# Nanobody design against a DUF115 domain-containing protein

The target is a DUF115 domain-containing protein from Actinomycetes.

Target sequence: MEVNDFYWYSRQITDQLAPKISPKYRPIVLASGGAGAWDLAIPILVGALSKEDVVITTAEKDALRELMEFRREPLTYLEQIRTSD

Starting nanobody, numbered sequentially along the chain: QVQLQESGGGLVQAGGSLRLSCAASGHTPSIREIGWFRQAPGKEREFVGAILMLFSTTSYADSVKDRFTISRDNAKNTVYLEMNNLKPEDTAVYYCAAKRLISKIRTSEKEYNYWGQGTQVTVSS

All structures and binding effects described here come from computation, not measurement.

## CDR3 beside the target's D5 and Y9

The first candidate is S103N. The binder's S103 hydrogen-bonds to the backbone of the target's Y9 or through its own backbone, a main-chain link either way. Relative to the starting design, our current lead, the change makes the predicted interaction much weaker. No reliable pose emerges, perhaps because this spot has little room beyond a serine.

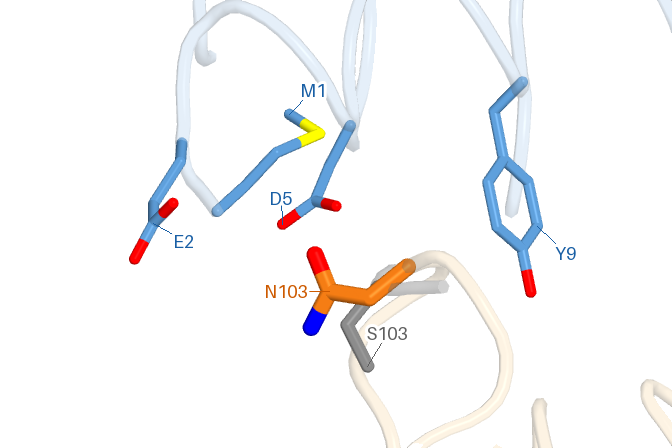
S103N laid onto the earlier pose near target D5 and Y9, with the old side chain gray, the new one orange and target residues blue. Each close-up shows one of several predicted models, with close polar atoms joined by dashes; a bond that most other predictions lack is treated as absent in the text.

Next, K104G removes the side chain of a binder lysine that makes a backbone hydrogen bond with target D5. It merits a look because it severely impairs predicted binding. The complex cannot be placed with confidence. Glycine keeps the backbone atoms, so the likely cost is the missing side chain or a floppier loop.

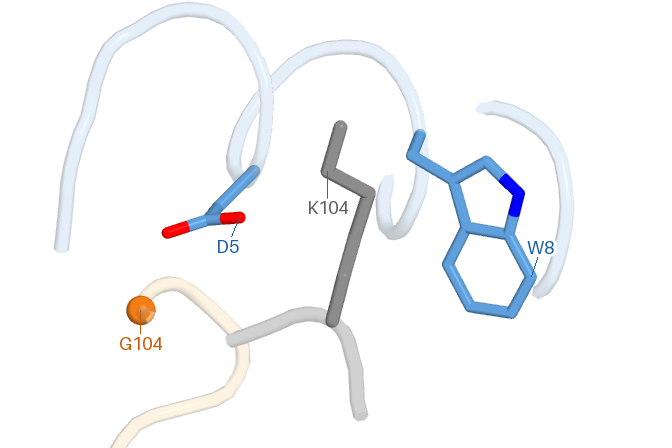
K104G laid onto the earlier pose, with target D5 and W8.

## CDR2 and CDR3 around the target's Y9

L52I alters a CDR2 leucine that rests against target W8. After this change, the binder is expected to gain affinity over the current lead. I52 reaches both W8 and Y9, suggesting that its branching fits these aromatic rings better. Although binder R32 loses touch with target A63, and binder R106 loses its salt bridge to target E2, this candidate becomes the current lead.

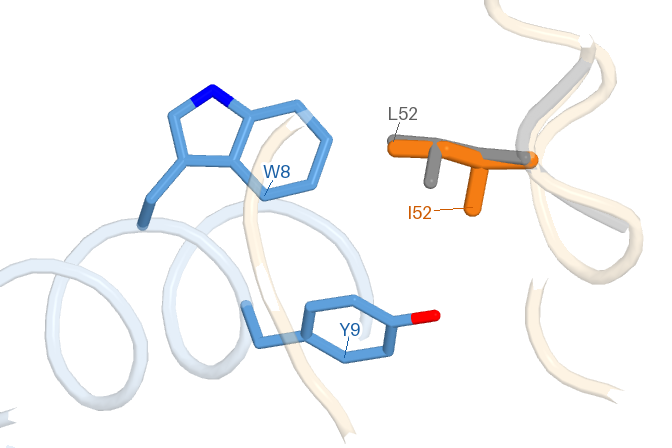
L52I beside target W8 and Y9.

I102Y replaces a CDR3 isoleucine that contacts target M1, Y9, A63, E66 and L67 and makes a backbone hydrogen bond with E66. Compared with the current lead, the modelled interaction is much weaker. The tyrosine gives up L67 and that bond, while binder I52 loses Y9 and binder K104 loses its bond to D5. In this setting, the ring may displace its neighbours.

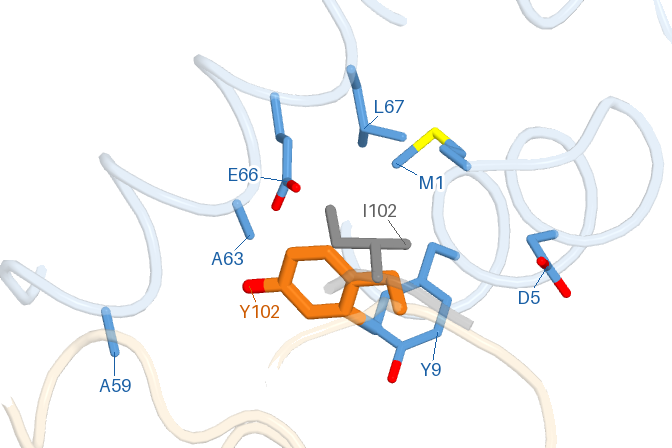
I102Y among target M1, Y9, A63, E66 and L67.

L54V shortens a CDR2 leucine lying against target A59 and E60. The point of interest is that it impairs computed binding. Valine keeps those contacts and adds a backbone hydrogen bond with target Q16, but binder F55 loses its packing against Q16. The new bond may not repay the looser fit.

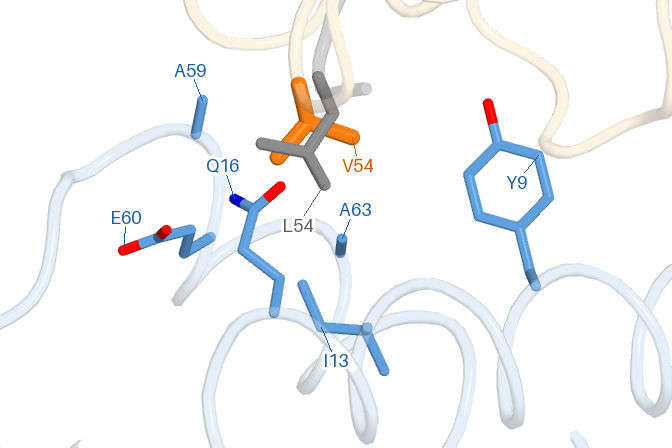
L54V with target Q16, A59 and E60.

S103H changes a binder serine that, in the current lead, only grazes target D5 and Y9. With this change, the binder shows a predicted loss in affinity. Histidine settles against D5, yet the added contact brings no benefit. As with asparagine, a larger residue seems to suit this position poorly.

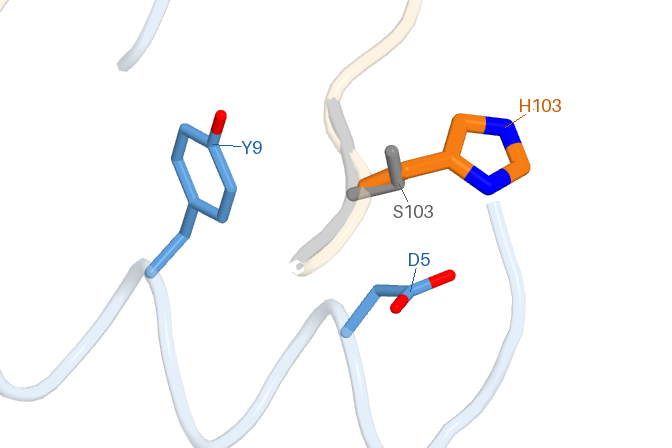
S103H next to target D5 and Y9.

## CDR1 and the target's acidic patch

R32L replaces a binder arginine that leans on target D62 and forms a salt bridge with E66. Against the current lead, it makes the predicted interaction far weaker. No dependable pose is found. Leucine probably makes a poor neighbour for these carboxylates, having neither a charge nor a polar tip.

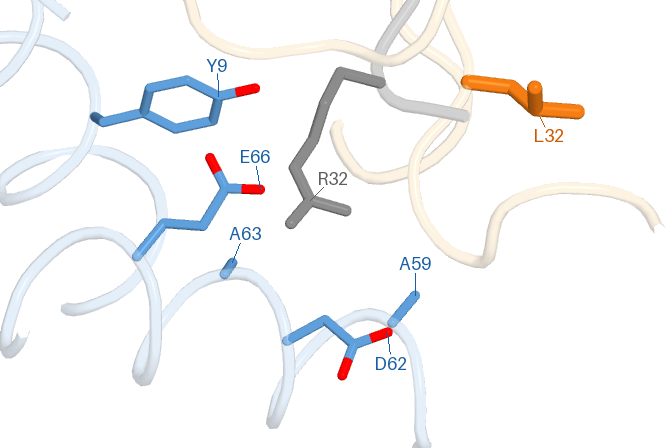
R32L facing target D62 and E66.

## The CDR2 contact surface

F55V shrinks a binder phenylalanine that spreads across target W8, Y9, Q12, I13 and Q16. It deserves attention because it sharply reduces modelled binding. The binder's placement becomes uncertain, and valine is presumably too small to cover this stretch of helix.

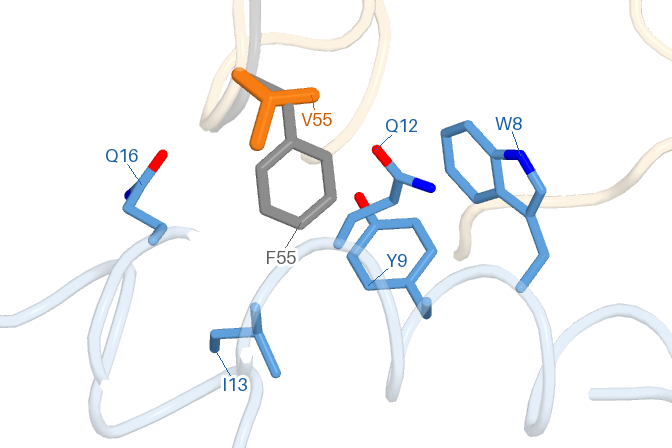
F55V laid onto the earlier pose, with target W8, Y9, Q12, I13 and Q16.

F55Y keeps the ring on that same patch and adds a hydroxyl. After this change, predicted affinity falls far below that of the current lead. Again there is no trustworthy pose. The site may lack room for the hydroxyl, or bury it without a hydrogen-bond partner.

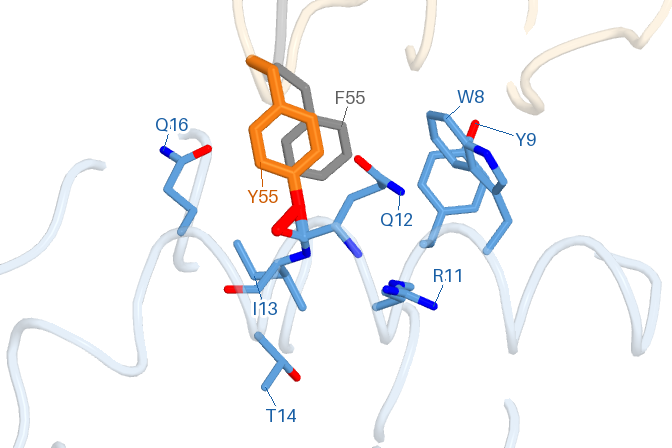
F55Y among target W8, Y9, Q12, I13 and Q16.

I52T changes the binder isoleucine that sits against target W8 and Y9. Relative to the current lead, the computed interaction is much weaker. No convincing complex forms in the model. Threonine branches like isoleucine but is shorter and polar, so hydrophobic bulk likely matters as well as shape.

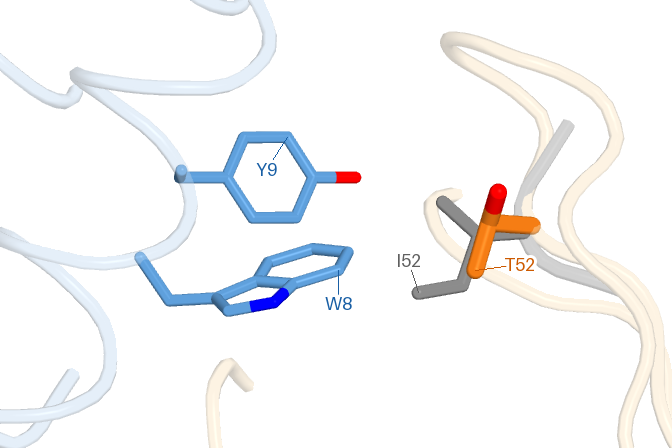
I52T laid onto the earlier pose, with target W8 and Y9.

## The loops facing the target's A59 to E66

One candidate combines L54F and L101V. Binder L54 contacts target A59 and E60, while binder L101 only brushes E66. The pair is worth examining because it greatly impairs predicted binding. The pose is unresolved. Phenylalanine may crowd its site, but the effects of the two changes cannot be separated.

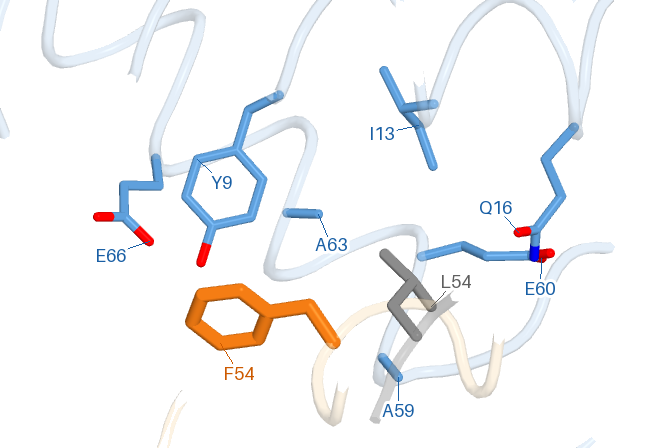
L54F with target I13, Q16, A59 and E60.

Another pairs R32K with M53L. Binder R32 touches target D62 and forms a salt bridge with E66, whereas binder M53 has no consistent target contact. After both changes, the binder is expected to show a gain in affinity. K32 keeps the salt bridge but leaves D62, and L53 likewise makes no lasting contact. The contacts do not explain the gain, and neither change can be credited alone. This candidate becomes the current lead.

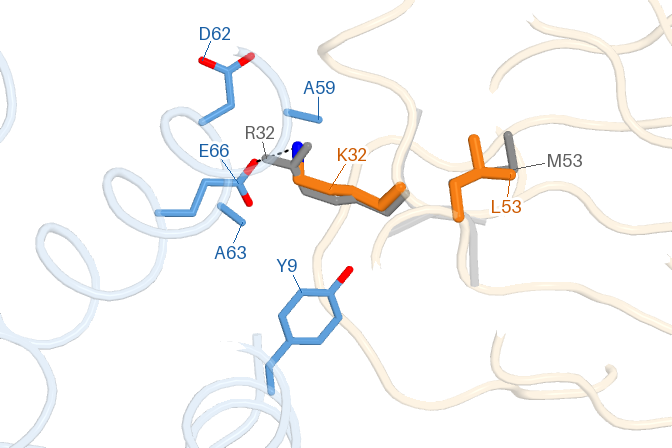
R32K and M53L, with target D62, A63 and E66.

## CDR3 between the target's helices

K104H replaces the binder lysine, which now rests on target W8 as well as making its backbone hydrogen bond with D5. Relative to the current lead, it weakens the predicted interaction. Histidine keeps both contacts and adds packing and further hydrogen bonding with D5, while binder I102 regains a backbone bond with target E66. These additions do not explain the decline, though lysine's positive charge may be better suited to the acidic D5.

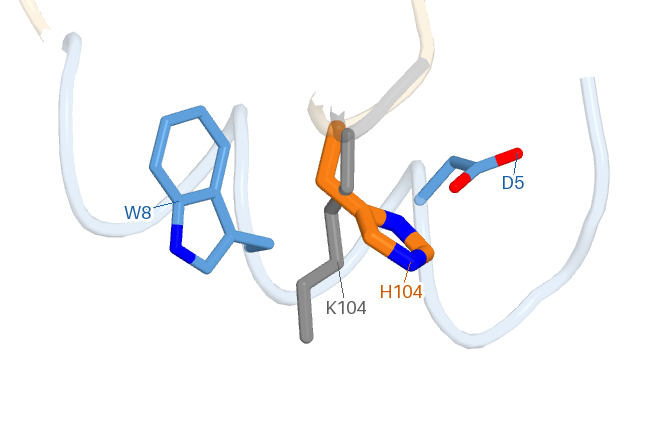
K104H beside target D5 and W8.

K104P puts proline at the same site by target D5 and W8. It is instructive because it reduces modelled binding. Proline touches both residues but loses the backbone hydrogen bond, plausibly because it has no amide hydrogen. Binder T57 also loses target W8, and binder I102 loses target L67, suggesting a shifted fit.

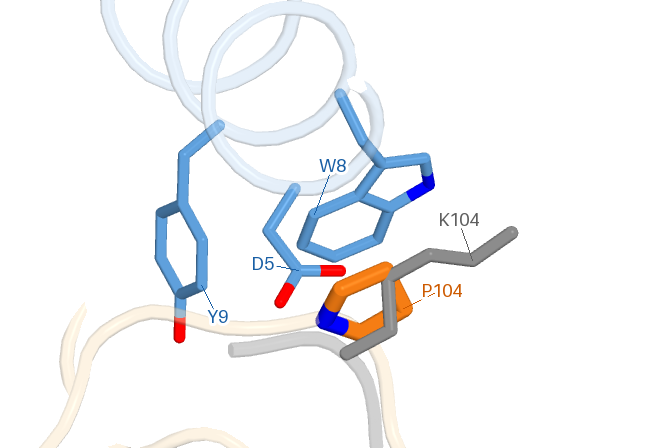
K104P with target D5, W8 and Y9.

I102Q puts an amide in place of the binder isoleucine nestled among target M1, Y9, A63, E66 and L67. After this change, the binder shows a large predicted loss in affinity against the current lead. No credible pose results. This mostly hydrophobic pocket probably needs more nonpolar surface than glutamine offers.

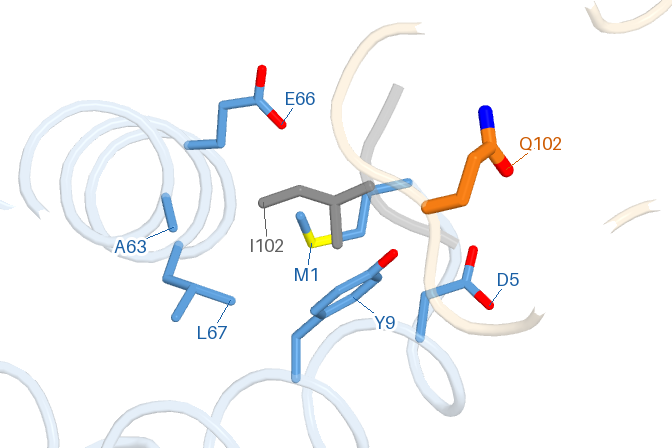
I102Q among target M1, Y9, A63, E66 and L67.

K104F swaps the binder lysine by target D5 and W8 for an aromatic residue. Compared with the current lead, the computed interaction is far weaker. The model settles on no reliable arrangement. A bulky, uncharged ring may fit poorly beside D5, even with W8 nearby.

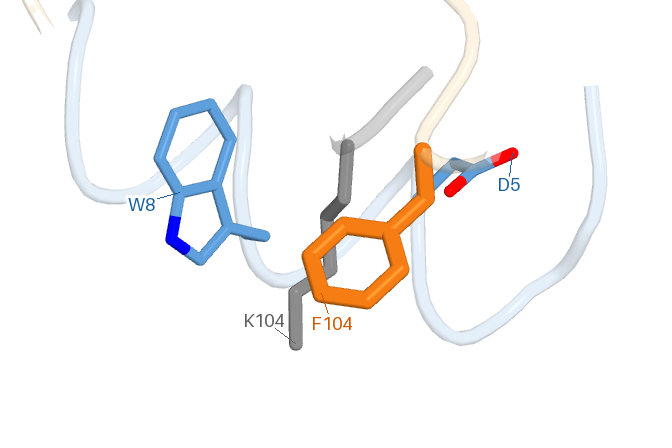
K104F laid onto the earlier pose, with target D5 and W8.

## CDR1 and CDR3 along the target's T58 to L67

P29A replaces a CDR1 proline that touches target T58. It is worth a look because it leaves predicted binding about where it was. Alanine keeps the contact, so the proline ring appears dispensable here. The current lead stays as it is.

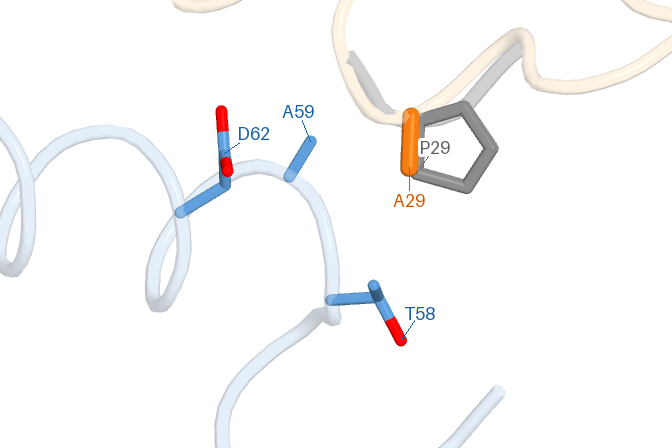
P29A near target T58, A59 and D62.

I102Y is now tried in the lead carrying K32 and L53, where binder I102 contacts target M1, Y9, A63, E66 and L67. After this change, the binder is expected to gain affinity over the current lead. Tyrosine keeps all these partners except L67, while binder K32 loses its salt bridge to E66 and binder I52 loses Y9. This candidate becomes the current lead.

The same change fared much worse before R32K and M53L, so one or both evidently alter its effect. This time binder K104 keeps its bond to target D5. Perhaps the smaller lysine at position 32 leaves room for the ring, but the contacts do not establish that.

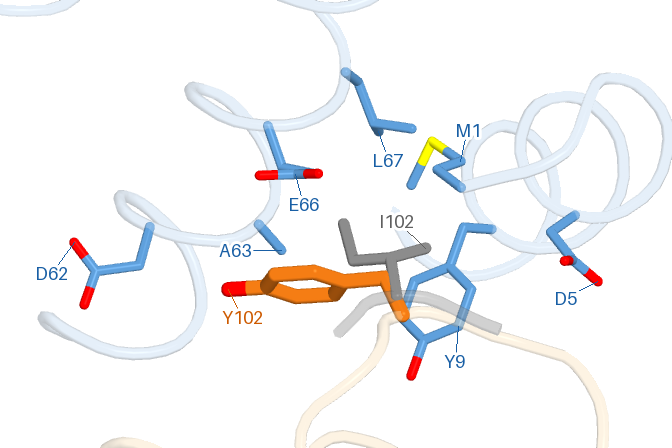
I102Y among target M1, Y9, A63, E66 and L67.

## What this target wants from a binder

The best design overall carries R32K, L52I, M53L and I102Y. Its predicted binding is far better than that of the starting design, and its interface is modelled with confidence.

Final sequence: QVQLQESGGGLVQAGGSLRLSCAASGHTPSIKEIGWFRQAPGKEREFVGAIILLFSTTSYADSVKDRFTISRDNAKNTVYLEMNNLKPEDTAVYYCAAKRLYSKIRTSEKEYNYWGQGTQVTVSS

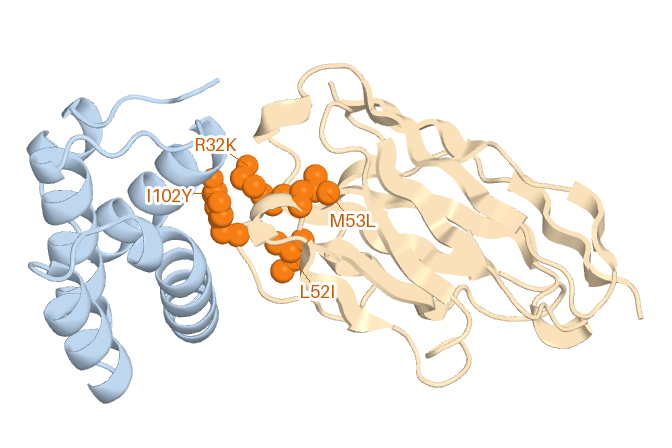
The whole final complex, with the target pale blue, the binder pale orange and side chains that differ from the start as orange spheres.

The predictions favor a hydrophobic CDR2 against the target's helices. Binder F55 covers target W8, Y9, Q12, I13 and Q16, and tolerates neither valine nor tyrosine. At binder position 52, isoleucine against target W8 does better than leucine and much better than threonine. Binder T57 also rests on W8, and leucine is preferred to valine at position 54, against target A59 and E60.

In CDR3, the predictions favor a large, mostly nonpolar residue at position 102, among target M1, Y9, A63 and E66. Tyrosine is best only in the design with K32 and L53, and glutamine is one to avoid. Position 103 does best as a small serine. Near target D5, positive side chains appear suitable: binder R106 forms a salt bridge, and K104 outperforms glycine, histidine, proline and phenylalanine.

In CDR1, the predictions favor a basic residue over leucine at position 32, although the final design lacks its salt bridge, and position 29 accepts proline or alanine. Throughout, extra contacts alone do not ensure better predicted binding, and a change needs to be judged alongside the residues around it.